Designing a minibinder against a polyketide cyclase

The target is a polyketide cyclase with this sequence: MNGQPGATREFTIVRELEAPRELVFRAWTDPEHLTRWFGPRGCSTPRASIATDVRPGGTWRATMVLDETGQEFPTGGFYLEVREPERLVLTWREPGGDDESVVTVVLADLGEGRTAMTFHQAGFTTEETRRGVHEGWSSAFDRLCEHVTDPEGKSA

The starting minibinder is: MTLEELERAIEREIEEYEQEEDFGPRYSEFGYPMGGVEYTEETMRREIEELRRILERVREKIRRERAQ

Structure prediction before any mutation:
């Protein structure tokens, strides 16, 4: 049972973003950006719920709200590394649980105003949580991609 | 992360998608349903195609840097 092939408690997502690393880094760290993209589709993350103290040891928090029901998913953690504009490491407390995992975001310059974002998260206690968190971030990153191509926003 | 490490990470992610055999409903909110999306072979194919485009851009940048 413990030896099933391919069972891992981490995942990586790679995305290309049509924005320079500096904008992508700001999208991860500025509450005014986070409220625009943070959370899977179908969620809203109210600006008032977001606080970021972007330095090693600083805390972050946000509350995702499911649009359909109003159910709240508070989350947060603290920064371990902050190397603007290329690297961010933070802890992640699971919504509705006590589990804590580590997120690493690395931003590589692809030239022509484009960034490769490598997102890694590890430390899940169950495979079910890992798969669900993976899907949540995959959806959220679709919103991030849309946001950074029009950051001053036609969303109103 | 170096560009070569990024290349390997993308290749590994593609391999993981290609090994997926569990299609069907997926939970999108951290283990809870929230308007879930059905994961199909078409979904997987689109994700792999996107990764291959990124991989090609990374490889091109590696080649350009070797020419410096």

All structures and binding changes described here come from computation, not experiment.

Problem: What do Gln19Met in the binder's first helix and Glu47Arg in its second do together?

Solution: They are predicted to be advantageous, and this candidate becomes the incumbent. Neither original residue holds a steady contact. In a shifted pose, Arg47 forms a salt bridge with target Asp142, despite lying near target Arg15. Met19 makes no lasting contact, so the charge reversal is the likelier cause, though it is not isolated.

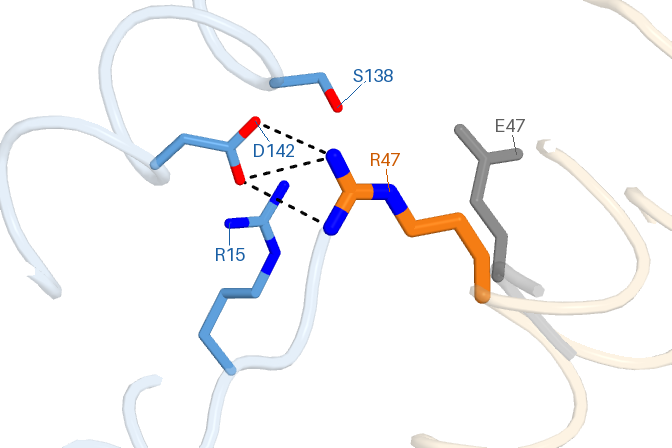
Glu47Arg, with the old side chain in gray, the new in orange, and target Arg15, Ser138 and Asp142 in blue. Dashes in these pictures mark polar contacts in a single prediction; only those that persist from model to model count as bonds in the text.

Problem: How does the binder respond to Leu6Gly in the first helix and Tyr39Ile in the second strand?

Solution: The predicted effect is strongly negative. Leu6 rests against target Val14 and Ala116, and Tyr39 against target Glu135, but the mutated binder cannot be placed reliably. Lost packing at either site could be responsible, as could glycine's tendency to weaken helices.

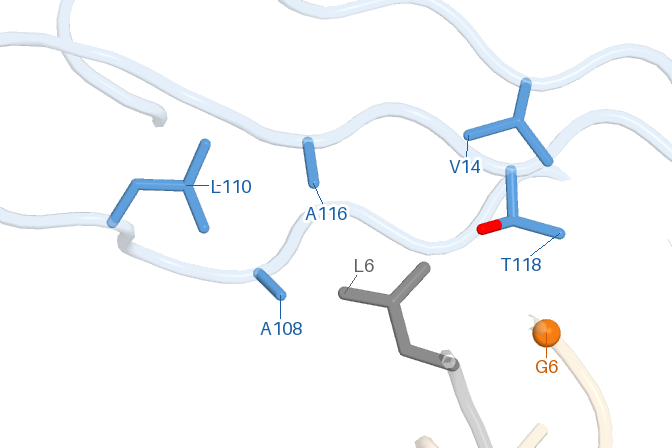
Leu6Gly beside target Val14, Ala108, Leu110, Ala116 and Thr118.

Problem: What follows from the loop mutations Met1Ser and Gly35Asn, with Glu50Thr in the second helix?

Solution: They are expected to reduce affinity greatly. Ser1 loses methionine's packing against target Thr118, Asn35 loses a glancing contact with target Arg41, and position 50 stays unengaged. A new hydrogen bond from binder Tyr39 to target Glu135 apparently cannot compensate. Losing Met1 is a plausible but unproven cause.

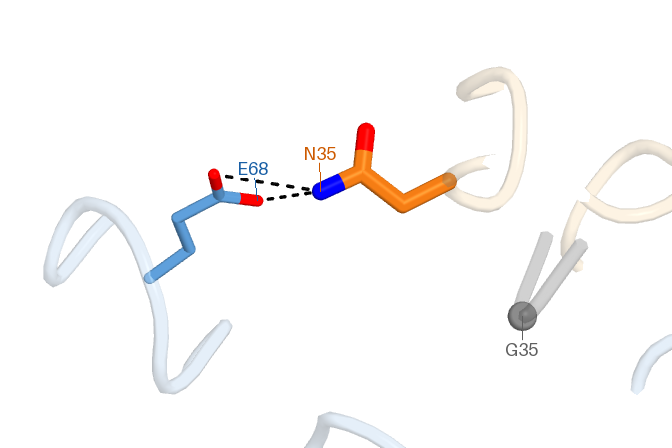
Gly35Asn near target Glu68, with the old binder overlaid on the new pose.

Problem: How does a candidate with Glu13Trp in the first helix and Arg53His in the second fare?

Solution: The pair is predicted to be severely damaging, and no dependable pose emerges. In the incumbent, Glu13 lies against target Ile13 and hydrogen-bonds to the backbone of target Val14, while Arg53 has no steady partner. Bulky tryptophan probably cannot replace glutamate as a hydrogen-bond acceptor.

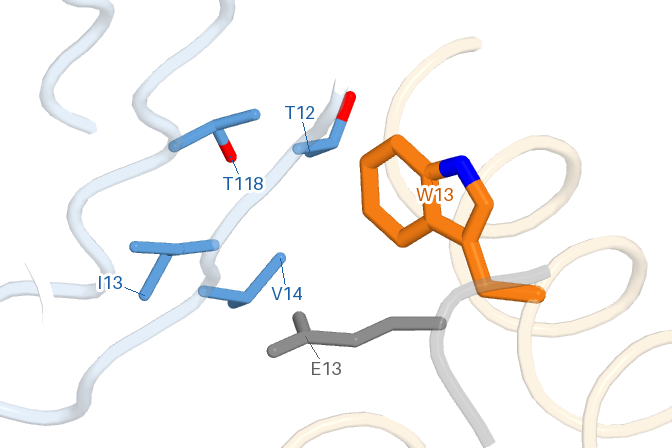
Glu13Trp with target Thr12, Ile13, Val14 and Thr118.

Problem: What about Glu13Ser, combined with Arg47Lys and Glu50Leu in the second helix?

Solution: Predicted binding falls sharply, and the pose is uncertain. Lysine keeps the charge that Arg47 offers target Asp142, and Glu50 has no stable contact to lose. Suspicion therefore falls on serine, which may be too short to reach the backbone of target Val14.

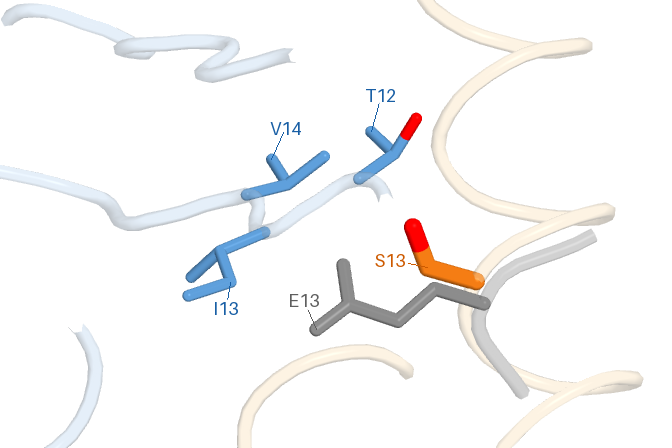
Glu13Ser with target Thr12, Ile13 and Val14.

Problem: What does Glu20Gln, in the loop after the first helix, do alone?

Solution: It is expected to reduce affinity. Glu20 forms a salt bridge with target Arg131, whereas glutamine finds no lasting partner. Because the two side chains are similar in size, the negative charge appears to be what matters.

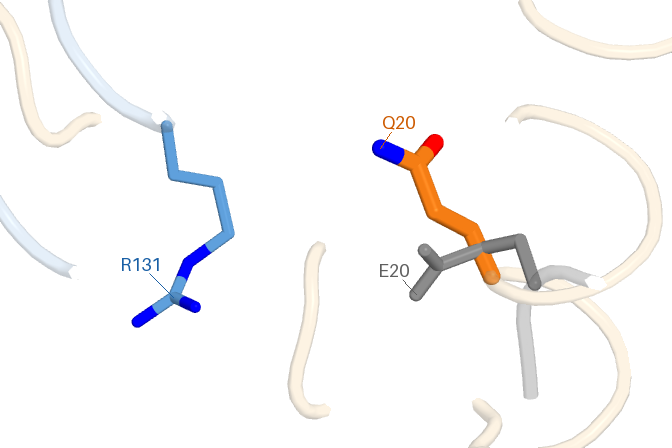
Glu20Gln beside target Arg131.

Problem: How does Ile54Leu, in the second helix, compare with the incumbent?

Solution: Its predicted effect is positive, and it is carried forward. Isoleucine contacts target Arg15 and Glu16, leucine only Glu16. Elsewhere, binder Arg46 gains a salt bridge to target Asp142, and binder Arg47 replaces binder Arg26 in pairing with target Glu135. Leucine suits helices better and may help indirectly, by changing how this one sits.

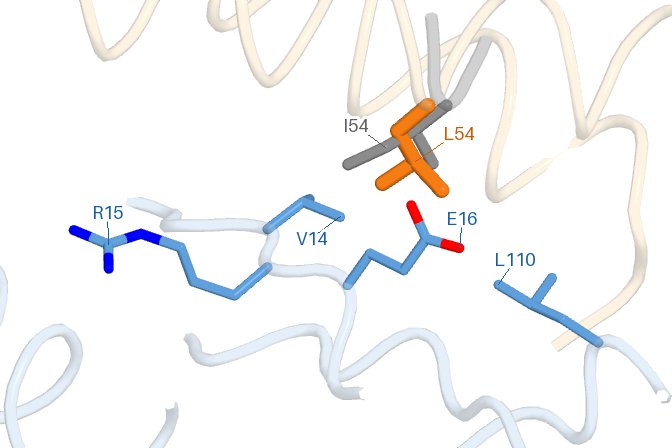
Ile54Leu among target Val14, Arg15, Glu16 and Leu110.

Problem: What happens with Arg47Asn and Arg57Trp, both in the second helix?

Solution: This combination is predicted to be highly damaging. Asn47 gives up the salt bridge to target Glu135, and Trp57 trades one with target Glu16 for packing against target Leu110. The pose moves, bringing binder Glu29 near the similarly charged target Glu128. Poorer charge matching may explain the result.

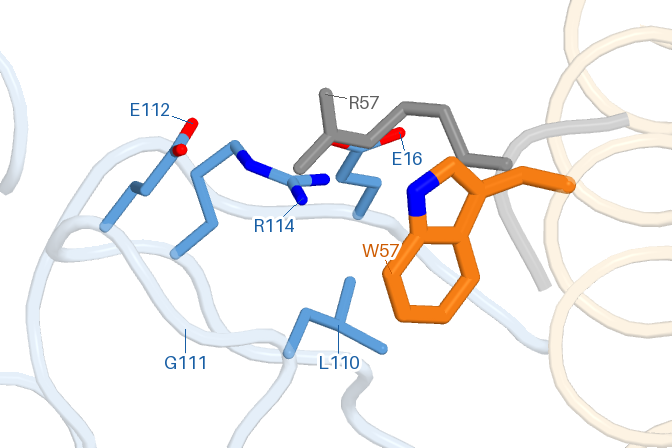
Arg57Trp near target Glu16, Leu110 and Arg114.

Problem: What is the effect of Ile10Leu in the first helix with Pro33Ile in the loop between the strands?

Solution: Affinity is expected to drop. Position 10 still meets target Val14, and Ile33 reaches target Cys43, Leu66 and Phe73, where proline has no steady contact. However, the binder shifts, and its Arg46 and Arg47 lose their salt bridges to target Asp142 and Glu135. The rearrangement seems to cost more than the added hydrophobic contact provides.

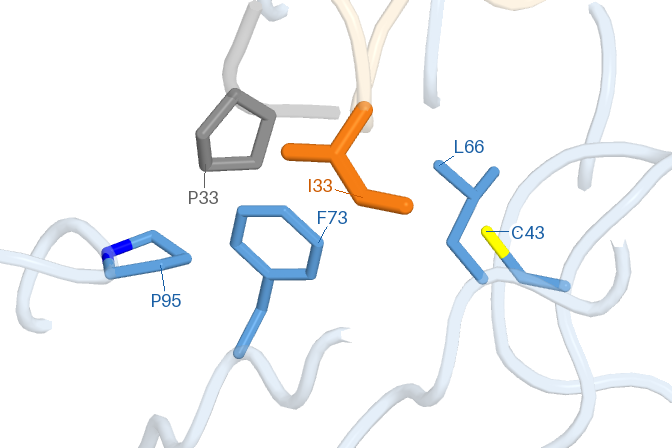
Pro33Ile with target Cys43, Leu66, Phe73 and Pro95.

Problem: How do Ser28Thr in that loop and Arg45Glu in the second helix affect binding?

Solution: They are predicted to be tolerated, and the incumbent stays. Neither position engages the target consistently before or after, which probably explains why even a charge reversal makes little difference.

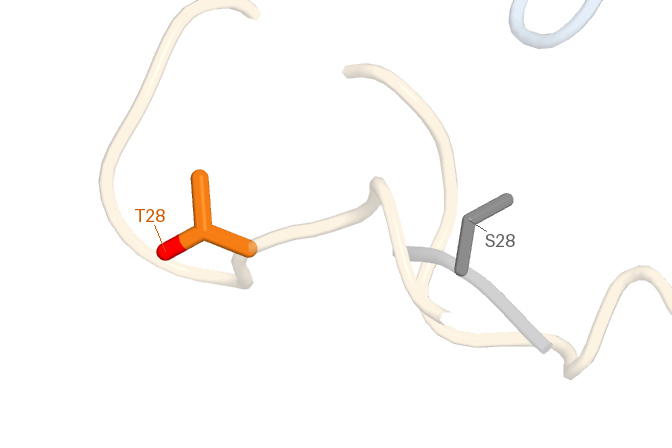
Ser28Thr, with the old binder overlaid on the new pose.

Problem: What does Arg57Glu do in the second helix?

Solution: The predicted effect is neutral, so it is not adopted. Arg57 pairs with target Glu16 while sitting near the positive target Arg114. Glu57 does the reverse, pairing with Arg114 beside the negative Glu16. Either charge thus meets both attraction and repulsion, which plausibly balance.

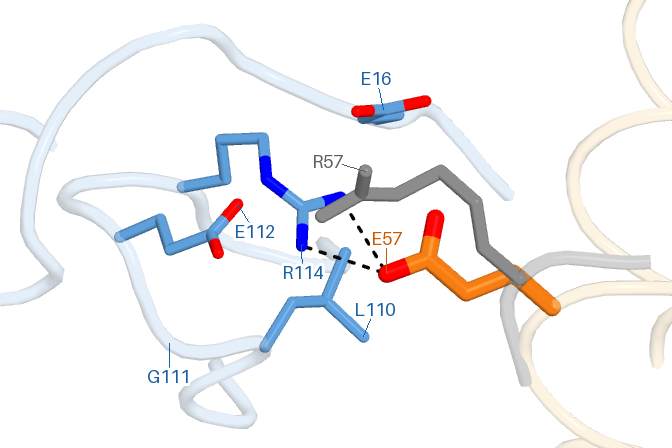
Arg57Glu near target Glu16, Leu110 and Arg114.

Problem: How does a candidate fare with Met19Gln in the first helix, Pro33Trp in the loop and Leu54Tyr in the second helix?

Solution: The predicted effect is negative. Trp33 gains contact with target Phe73, Tyr54 touches target Arg15 as well as Glu16, and position 19 stays free. As the pose changes, binder Leu6 parts from target Ala116 and binder Leu51 from target Val14. The larger rings may displace the helices.

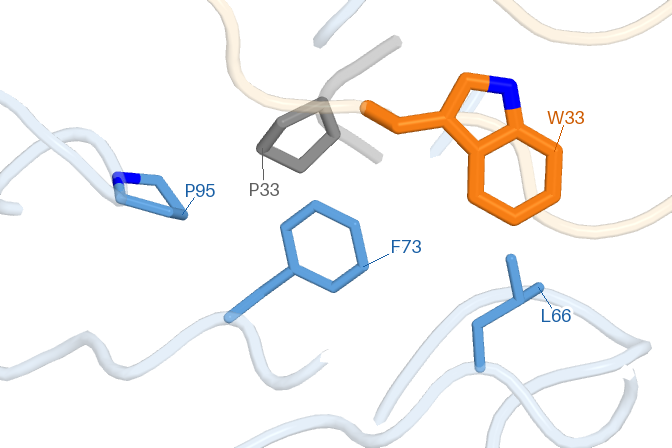
Pro33Trp with target Leu66, Phe73 and Pro95.

Problem: What comes of Phe30Pro and Tyr32Glu, both in the loop between the strands?

Solution: The pair is predicted to be tolerated but is not kept. In this incumbent Phe30 has no steady contact, nor does its replacement, and Tyr32 only grazes target Leu66 and Phe73. Glu32 lands near target Glu128, but the shifted pose adds a backbone hydrogen bond between binder Met34 and target Gly136, perhaps offsetting the repulsion.

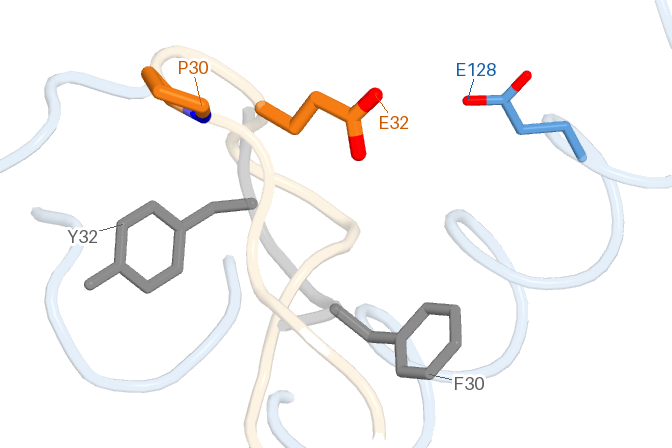
Phe30Pro and Tyr32Glu with target Glu128, the old binder overlaid on the new pose.

Problem: What results from Ile10Ser in the first helix and Leu51Val in the second?

Solution: A large loss of affinity is expected. Both original side chains press against target Val14, whereas their smaller replacements scarcely reach it, and the binder moves. Thinner hydrophobic cover over this valine is the likely cause, though the two contributions cannot be separated.

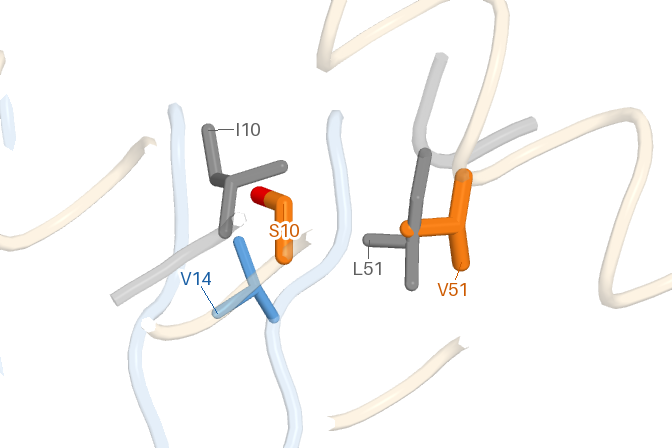
Leu51Val and Ile10Ser around target Val14.

Problem: What about Met19Asn in the first helix, Tyr32Arg in the loop and Val37Ser in the second strand?

Solution: Predicted binding is essentially unchanged, and the incumbent remains. Position 19 still has no partner, Arg32 loses tyrosine's faint contact with target Leu66 and Phe73, and Ser37 brushes target Glu135 as valine does. Such marginal contacts seem to contribute little.

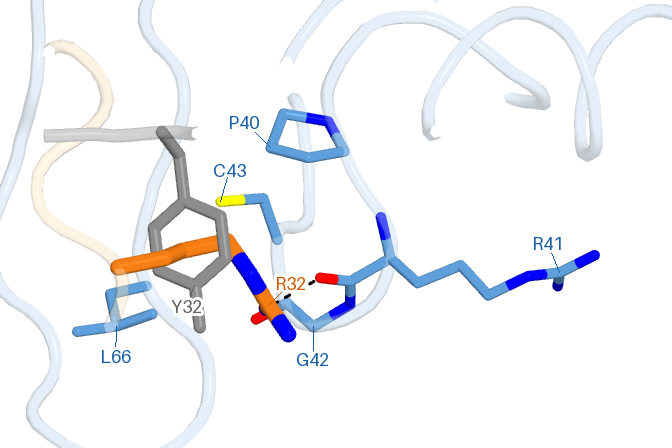
Tyr32Arg near target Pro40, Arg41, Cys43 and Leu66, with the old binder overlaid on the new pose.

Problem: What do Ala9Ile and Met19Gln in the first helix do alongside Met44Arg in the second?

Solution: They are expected to enhance affinity, and all are retained. Ala9 only skims target Val14, while the larger Ile9 settles against target Thr118. Binder Met1 also gains target Val106, although binder Leu51 loses target Val14 and binder Arg46 loses its salt bridge. Positions 19 and 44 make no steady contact, so Ile9 is the likeliest contributor, though it is not tested alone.

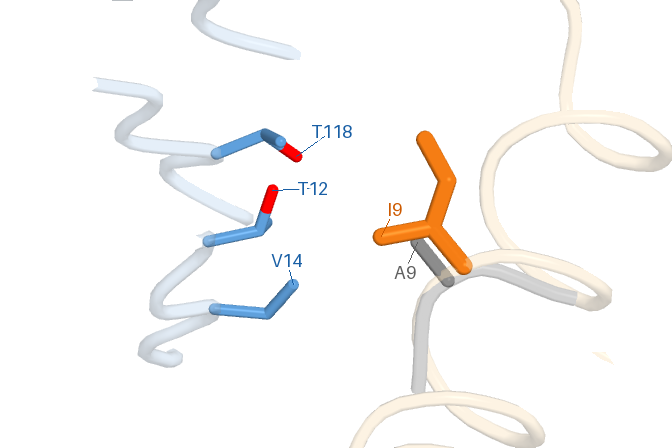
Ala9Ile with target Thr12, Val14 and Thr118.

This candidate is the best overall, with a confidently modelled interface and much better predicted binding than the start. It carries Ala9Ile, Met44Arg, Glu47Arg and Ile54Leu, with Gln19 restored: MTLEELERIIEREIEEYEQEEDFGPRYSEFGYPMGGVEYTEETRRRRIEELRRLLERVREKIRRERAQ

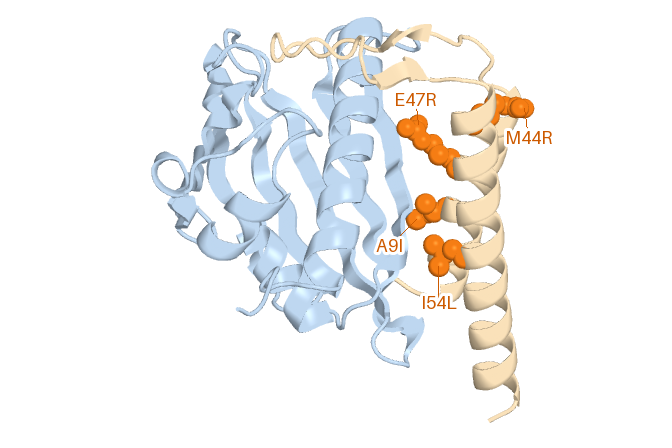
The final complex, with the target in pale blue, the binder in pale orange and side chains that differ from the start as orange spheres.

The predictions favor hydrophobic side chains at binder positions 1, 6, 9 and 10, covering the target's strand residues Val14, Val106, Ala116 and Thr118. Beside them, they favor binder Glu13, which hydrogen-bonds to the target backbone. Much of this evidence comes from combined mutations. They also favor leucine at binder position 54, arginine at 47 facing target Glu135 or Asp142, and an acidic side chain near target Arg131, supplied by binder Glu20 initially and Asp22 in the final model.

Binder position 57 accepts either arginine or glutamate. Binder Phe30 nestles among target Met64, Trp92, Pro95 and Val133 in the final model, yet appears replaceable in an earlier incumbent. The predictions argue against shrinking the hydrophobic residues around target Val14, replacing binder Glu13, neutralizing binder Glu20, or removing the charges at binder positions 47 and 57 together. Bulky residues at binder position 33 also deserve caution, since the candidates carrying them gain local contacts but shift in pose and lose predicted affinity.